Side-chain swaps in a minibinder against CyaY

The target is the iron-sulfur cluster assembly protein CyaY from Gammaproteobacteria: MSLSNSQFHDLVDTTQINLEDIIDNSDVDIDIENSAGILTLTFENQHQLILSRQEPLKQLWLADRTGGFHFDYDSSQTAWYCAGTEQTLGQMLSDILLAHTQHNFDLSSL

The starting design is a 69-residue minibinder: MPITREDLKELVKFHLKLAKEYGDYNDGNLKFARRLYRLGPSKLSPTERALARMYLELMYKYKKEEAQQ

Folding the sequences together gives this model.
Amino acid sequence: MSLSNSQFHDLVDTTQINLEDIIDNSDVDIDIENSAGILTLTFENQHQLILSRQEPLKQLWLADRTGGFHFDYDSSQTAWYCAGTEQTLGQMLSDILLAHTQHNFDLSSL
Amino acid sequence: MPITREDLKELVKFHLKLAKEYGDYNDGNLKFARRLYRLGPSKLSPTERALARMYLELMYKYKKEEAQQ
Repeated sequence: MSLSNSQFHDLVDTTQINLEDIIDNSDVDIDIENSAGILTLTFENQHQLILSRQEPLKQLWLADRTGGFHFDYDSSQTAWYCAGTEQTLGQMLSDILLAHTQHNFDLSSL
Repeated sequence: MPITREDLKELVKFHLKLAKEYGDYNDGNLKFARRLYRLGPSKLSPTERALARMYLELMYKYKKEEAQQ
């Protein structure tokens, strides 16, 4: 069964809120901006990470300075999954945030 | 391949069409495409460029599929 439009947006919104909460509860200085459902993280060195969404594909998209990644929601894992890298969103974000901040974030809930 | 200003103009047109066909489902993407067009290809950050490539690949895939219909 495919996700409805509203289910898709609820899942993405929940993912973004959870990520923001984890970062906000940390001592790590990351600037967070959400504009029309597109979440931008800006690190101290001004590098960026952007999470956007594609409703027709029901995909969450992630881009950083190295490239872009497409995530499909996998209900059996209850996680966003990127087939190209064989990682969940939480796994990929933990790696990216570690590289930029030297802090290990537990993002397994995403 | 380098992103051109014409690529970004087509991207705005594409997402405007999607917003009209599906209501406001694509409002964030349209706003993002317009921002990229206003900046122009030489002013995109590396992250904006990566995301723009993702958007353009999808758009050109759809255009190719329409041309084959």

The site is mostly a beta-sheet face, where the target presents Ile38, Ile50, Trp61 and Ala63 among polar residues such as Gln48, Ser52 and Gln54. A short helical stretch, Glu55 to Leu57, borders it. The binder lays its third helix across this face, with further contacts from its second helix and nearby loops.

All structures and effects here are computed, and none has been confirmed by experiment. Each mutant is built on, and compared with, the best design so far, called the template. Swaps always refer to binder residues.

The swap p.Tyr55Ile is predicted to impair binding. In the template, this third-helix tyrosine packs against the target's Trp61 and hydrogen-bonds to its Ser52. The mutant yields no reliable bound structure. Isoleucine has neither ring nor hydroxyl, and may be a poor partner for the flat tryptophan.

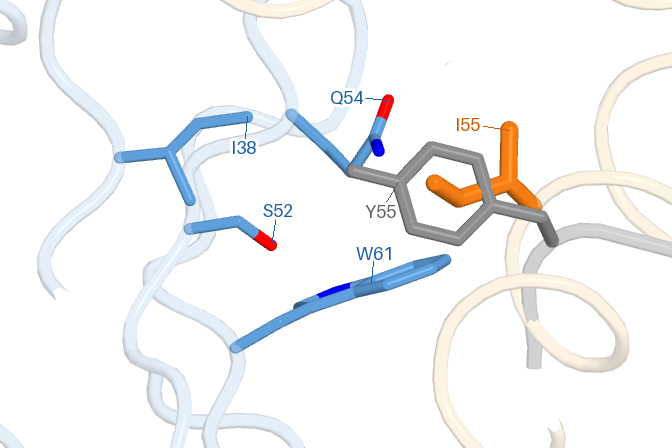
The p.Tyr55Ile swap near target Ser52 and Trp61, with the old side chain in gray, the new one in orange and target residues in blue. The close-ups each come from a single predicted structure, whose polar contacts are dashed; the text counts only contacts that most of the models share.

With p.Leu58Phe, predicted binding improves greatly. Leucine, one turn further along the third helix, lies against target Gln54, Leu57 and Trp61. Phenylalanine keeps these partners and also reaches Pro56, which the binder's Tyr22 now touches too. The broader ring probably covers this largely nonpolar patch more fully. This mutant becomes the template.

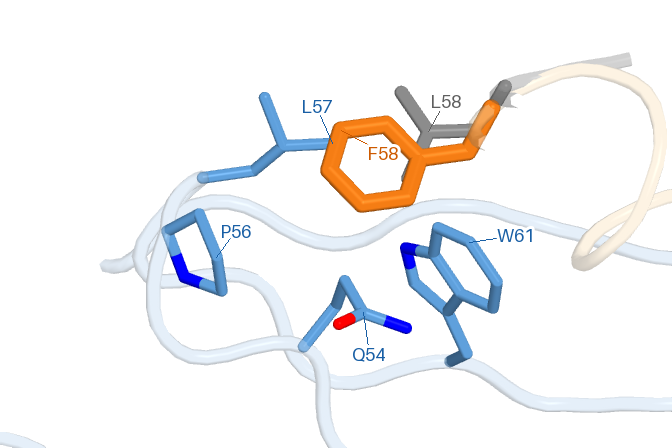
The p.Leu58Phe swap beside target Gln54, Pro56, Leu57 and Trp61.

The pair p.Asn29Gln + p.Phe58His is predicted to impair binding severely. In the second helix, glutamine keeps asparagine's hydrogen bond to the backbone of target Arg53, but only packs against Gln54 instead of bonding to it. The smaller, more polar histidine retains target Leu57 and Trp61 while losing Gln54 and Pro56. Either swap could be responsible.

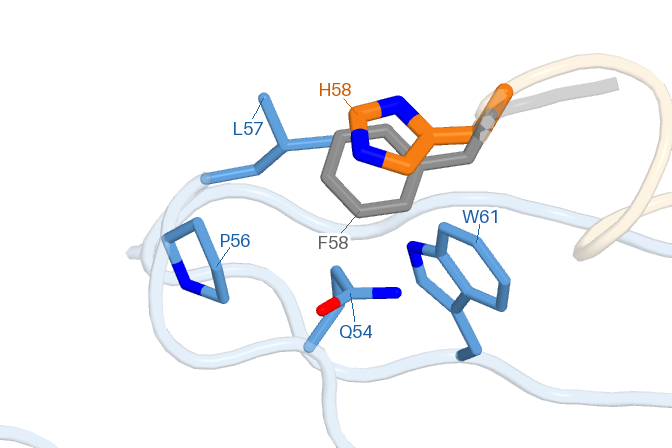
The p.Phe58His swap with target Gln54, Pro56, Leu57 and Trp61.

For p.Thr47Leu, the prediction is a large loss of binding. Thr47, near the start of the third helix, hydrogen-bonds to the backbone of target Gln48 and Arg65 and nestles against Gln48, Ile50, Ala63 and Asp64. With leucine, the complex cannot be modelled with confidence. The spot may be too cramped for a longer side chain.

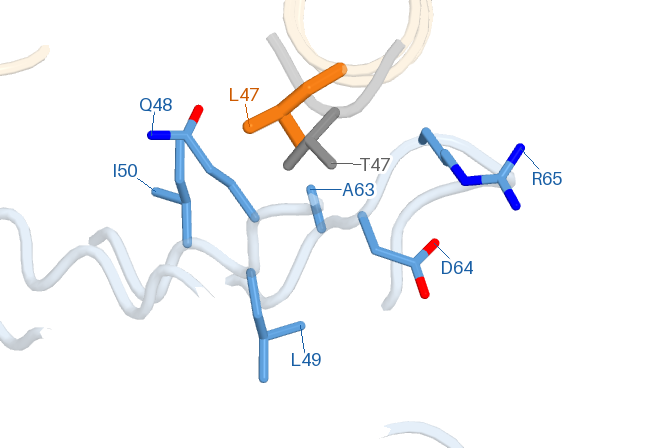
The p.Thr47Leu swap among target Gln48, Ile50, Ala63, Asp64 and Arg65.

The mutant p.Gly28Ser is expected to bind less well. Glycine, in the second helix, only grazes target Ala36 and Ile38. Serine packs on both and hydrogen-bonds to the Ala36 backbone. These added contacts do not explain the loss, though a side chain here might hinder the helix's close approach.

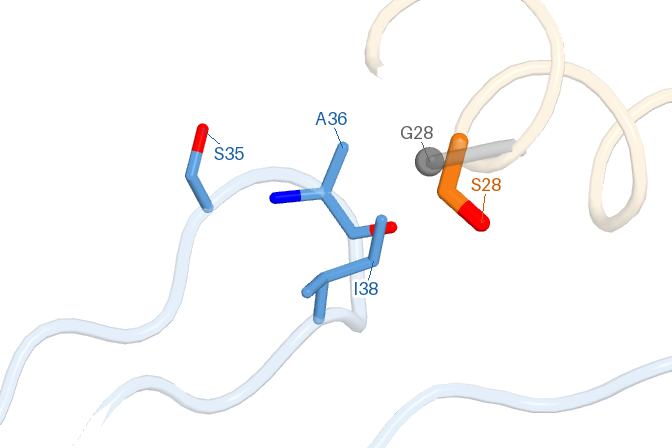
The p.Gly28Ser swap next to target Ser35, Ala36 and Ile38.

Combining p.Thr47Ile + p.Phe58Met sharply impairs predicted binding, and no trustworthy complex emerges. Isoleucine is branched like threonine, but is larger and cannot make its hydrogen bonds to the target backbone. Methionine puts a flexible chain where the ring lay against target Pro56 and Trp61. Their separate effects are unknown.

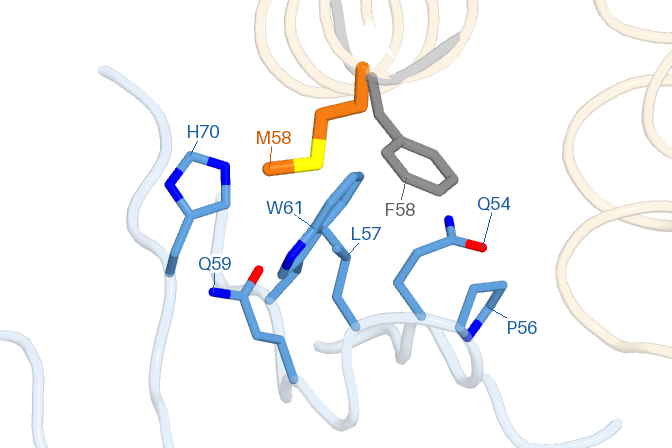
The p.Phe58Met swap, laid onto the template's pose, near target Gln54, Pro56, Leu57 and Trp61.

The swap p.Gly28Arg is predicted to impair binding. Where glycine hardly met the target, arginine bonds to the Ala36 backbone and packs on Ala36 and Arg53, bringing two positive charges together. Repulsion may contribute, but uncharged serine also fared worse, so crowding is a plausible shared cause.

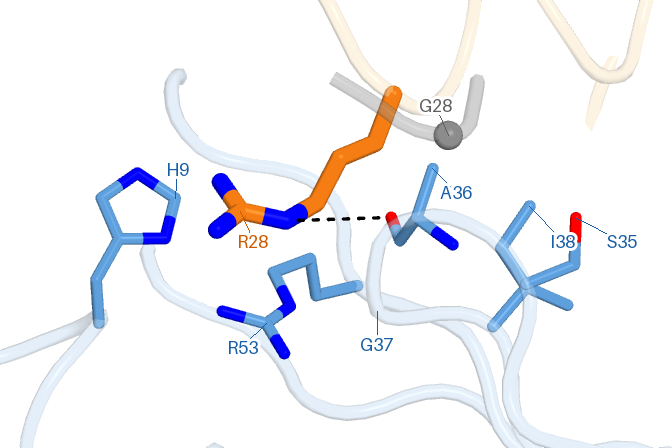
The p.Gly28Arg swap near target Ala36, Ile38 and Arg53.

In p.Lys31Phe + p.Thr47Leu, modelled binding falls steeply. The template's Lys31, in the second helix, only brushes target Ser35 and Ala36, while Thr47 sits snugly on the sheet. The mutant has no dependable bound arrangement. Leucine at 47 did this on its own, so little can be learned about phenylalanine at 31.

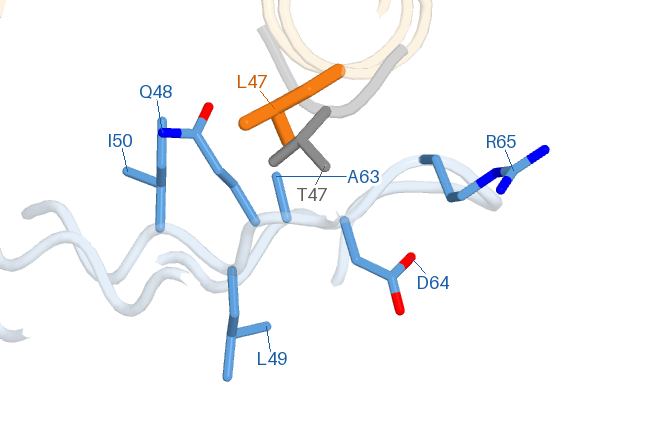
The p.Thr47Leu swap of this pair, with target Gln48, Ile50, Ala63, Asp64 and Arg65.

The mutant p.Tyr22Ile is predicted to improve binding. Tyrosine, in the first helix, packs on target Glu55 and Pro56, whereas isoleucine just skims Glu55. Contacts alone do not account for the gain; perhaps a smaller side chain at the rim lets the rest of the binder settle. The mutant becomes the template, carrying Ile22 and Phe58.

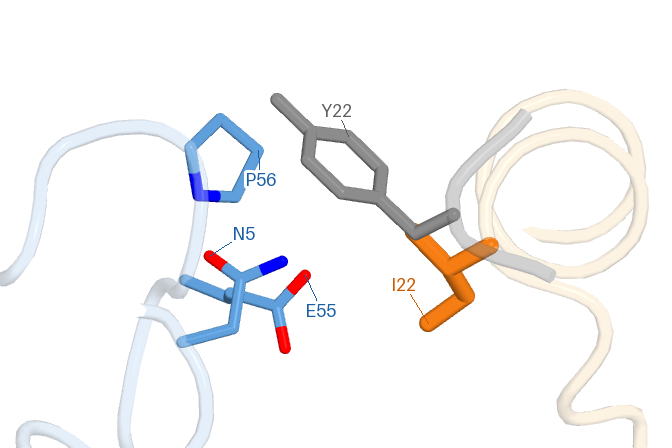
The p.Tyr22Ile swap beside target Asn5, Glu55 and Pro56.

With p.His15Glu, predicted binding is essentially unchanged. Histidine and glutamate alike make only glancing contact with target Gln54 from the first helix, although the binder's Ile22 now packs on target Pro56. Position 15 seems too peripheral for the new charge to matter, and the template keeps histidine.

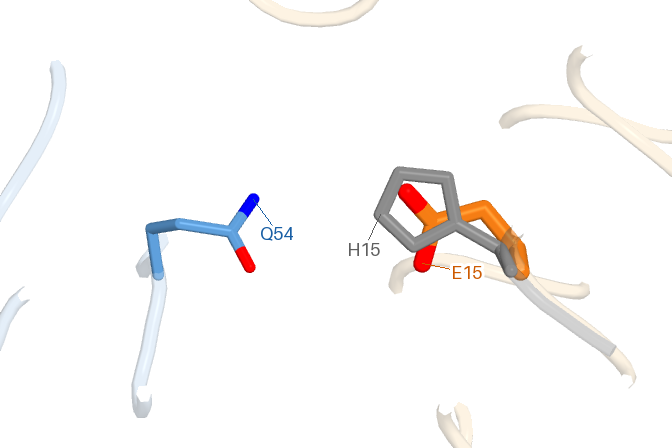
The p.His15Glu swap near target Gln54.

The swap p.Gly28Ala impairs predicted binding. Its methyl group turns glycine's faint touch on target Ala36 and Ile38 into real packing. Alanine usually suits a helix better than glycine, so the loss suggests that even a methyl group is too much at this spot.

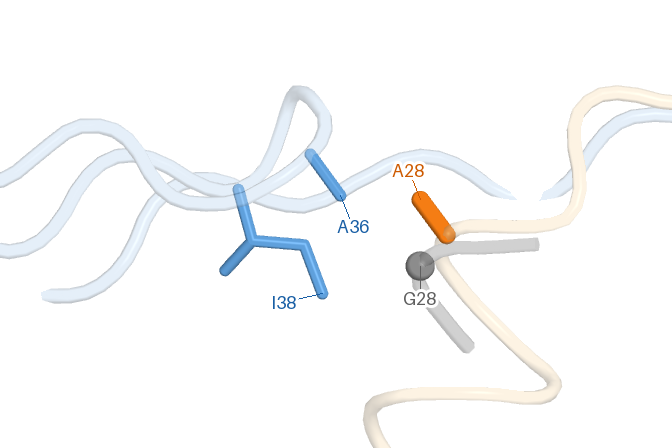
The p.Gly28Ala swap facing target Ala36 and Ile38.

For p.Gly28Phe, binding is predicted to suffer badly. The ring packs against target His9, Ala36, Gly37 and Arg53, far more surface than glycine reached. Yet serine, arginine, alanine and phenylalanine have all added contacts and all fared worse. Glycine's likely value is that it leaves room.

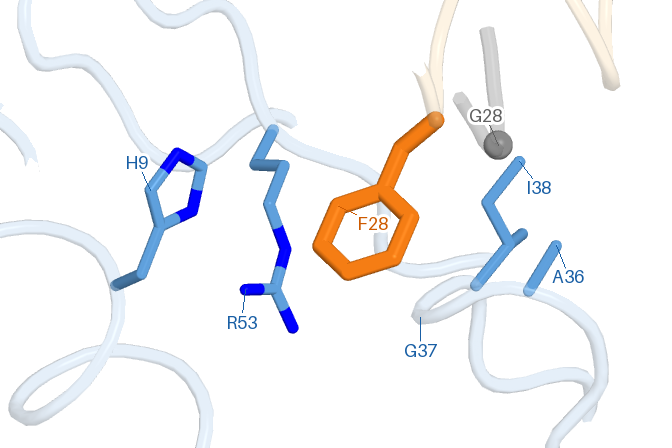
The p.Gly28Phe swap among target His9, Ala36, Gly37, Ile38 and Arg53.

The mutant p.Phe32Gly is expected to bind about as well as the template. The second-helix phenylalanine packs on target Ile38, and glycine makes no lasting contact. Elsewhere, binder Tyr25 gains packing on target Glu55, binder Leu51 loses target Ala63, and binder Tyr55 loses its bond to target Ser52. Neither the ring nor that bond appears essential. The template retains Phe32.

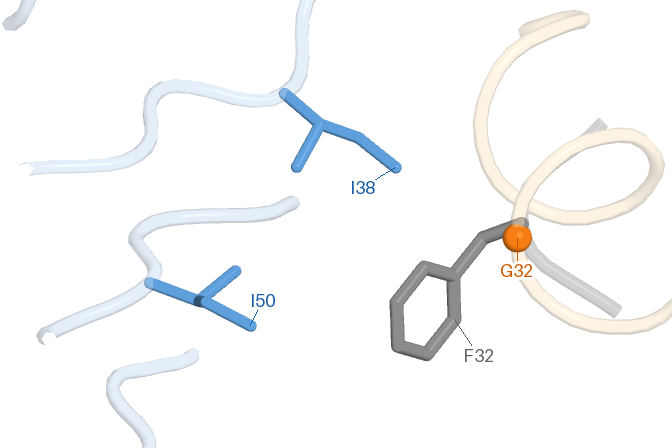
The p.Phe32Gly swap near target Ile38 and Ile50.

With p.Phe58Lys, predicted binding is greatly impaired. Lysine still lies along target Leu57 and Trp61 but no longer reaches Pro56, and both it and the binder's Tyr55 now hydrogen-bond to target Gln54. Those bonds apparently cannot repay the loss of a broad nonpolar ring, and partly burying a charge may add to the cost.

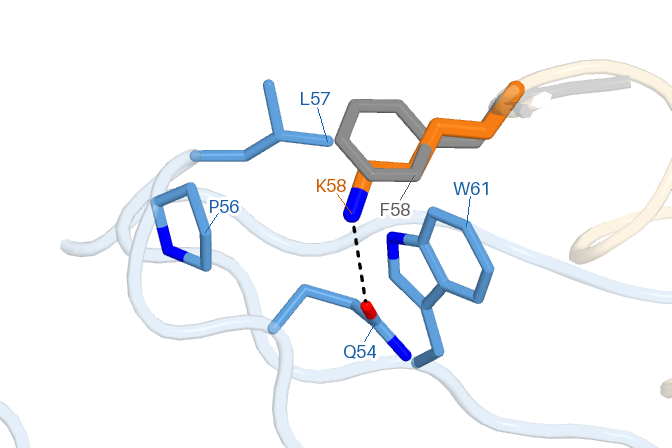
The p.Phe58Lys swap with target Gln54, Pro56, Leu57 and Trp61.

The pair p.Leu18Ile + p.Thr47Ala is predicted to improve binding. At position 18, in the first helix, both side chains scarcely reach target Pro56. Alanine at 47 gives up threonine's hydrogen bonds and its contact with target Ala63, but still packs on Gln48, Ile50 and Asp64. Binder Leu51 shifts from target Ala63 to Trp61, binder Ile22 packs on target Glu55, and binder Tyr55 loses its bond to target Ser52.

Neither swap is tested alone, so neither can claim the gain. Still, the threonine bonds are dispensable here, which suggests that leucine's problem at 47 was bulk. Both swaps enter the template.

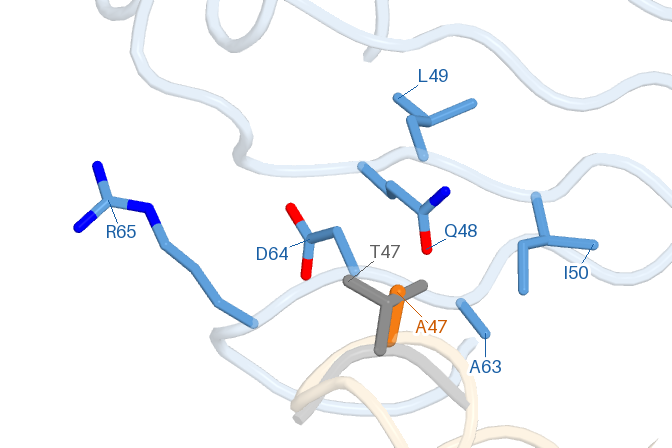
The p.Thr47Ala swap among target Gln48, Ile50, Ala63, Asp64 and Arg65.

Together, p.Ile22Glu + p.Asn29Ser are predicted to impair binding heavily. Glutamate replaces nonpolar packing on target Glu55 with a neighboring negative charge. The shorter serine loses asparagine's bond to the backbone of target Arg53, and binder Phe32 loses contact with target Ile50. Repulsion and the missing bond are both plausible causes, and this mutant cannot separate them.

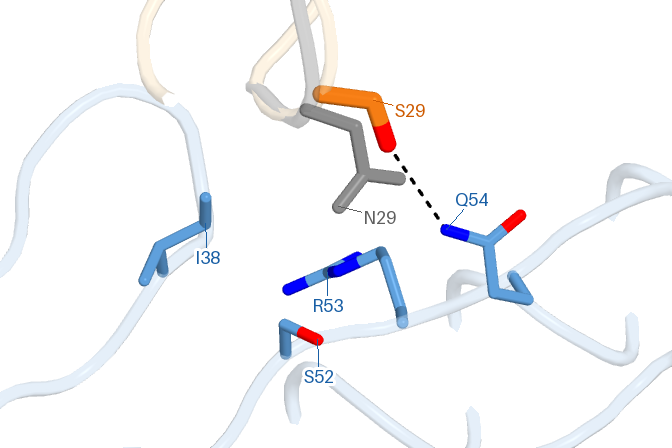
The p.Asn29Ser swap near target Ile38, Ser52, Arg53 and Gln54.

The swap p.Met54Gln brings a large drop in predicted binding. Methionine, midway along the third helix, packs on target Trp61, Gly68, Phe69 and His70. Glutamine loses Phe69 but keeps the others, adding hydrogen bonds to His70 and the Leu62 backbone. An amide must shed water to enter this aromatic-lined site, and the new bonds probably do not cover that cost.

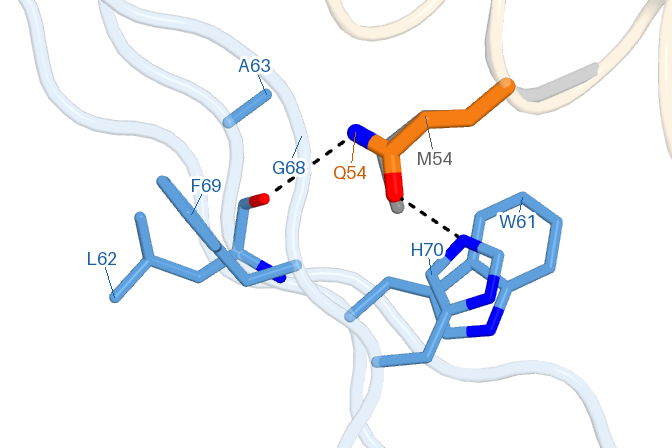
The p.Met54Gln swap against target Trp61, Leu62, Gly68, Phe69 and His70.

The best design overall is p.Leu18Ile + p.Tyr22Ile + p.Thr47Ala + p.Leu58Phe, which has a confidently modelled interface and is predicted to bind far better than the start: MPITREDLKELVKFHLKIAKEIGDYNDGNLKFARRLYRLGPSKLSPAERALARMYLEFMYKYKKEEAQQ

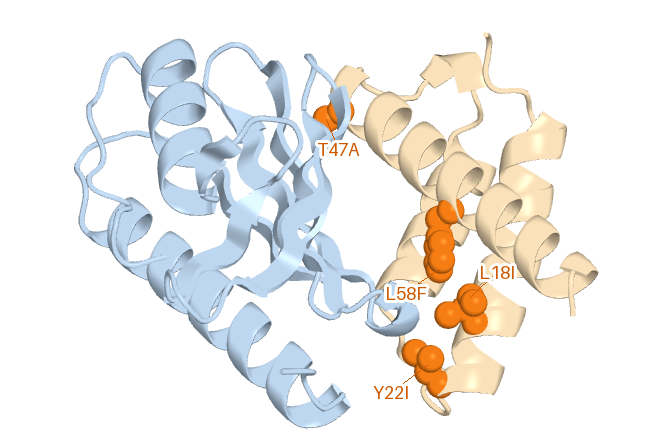
The final complex, with the target in pale blue, the binder in pale orange and the side chains that differ from the start as orange spheres.

The predictions favor a binder whose third helix surrounds the target's Trp61 with nonpolar and aromatic side chains: Leu51, Met54, Tyr55 and Phe58. Position 58 does best with phenylalanine, which also covers target Pro56 and Leu57. Position 54 prefers methionine to glutamine, and position 55 prefers tyrosine to isoleucine. Polar replacements at 54 and 58 fare poorly even when they form hydrogen bonds.

Where the binder comes close to the target, the predictions favor small residues: glycine at 28, facing target Ala36 and Ile38, and alanine or threonine at 47, facing target Gln48 and Ile50. At the rim, isoleucine at 22 is preferred to tyrosine. Asn29, bonded to the target's Arg53 backbone, seems worth keeping, although it is only ever changed in pairs, while positions 15 and 32 tolerate the swaps tried. What to avoid is bulk at 28 and 47, polar groups in the nonpolar center and, more tentatively, like charges beside the target's Arg53 and Glu55.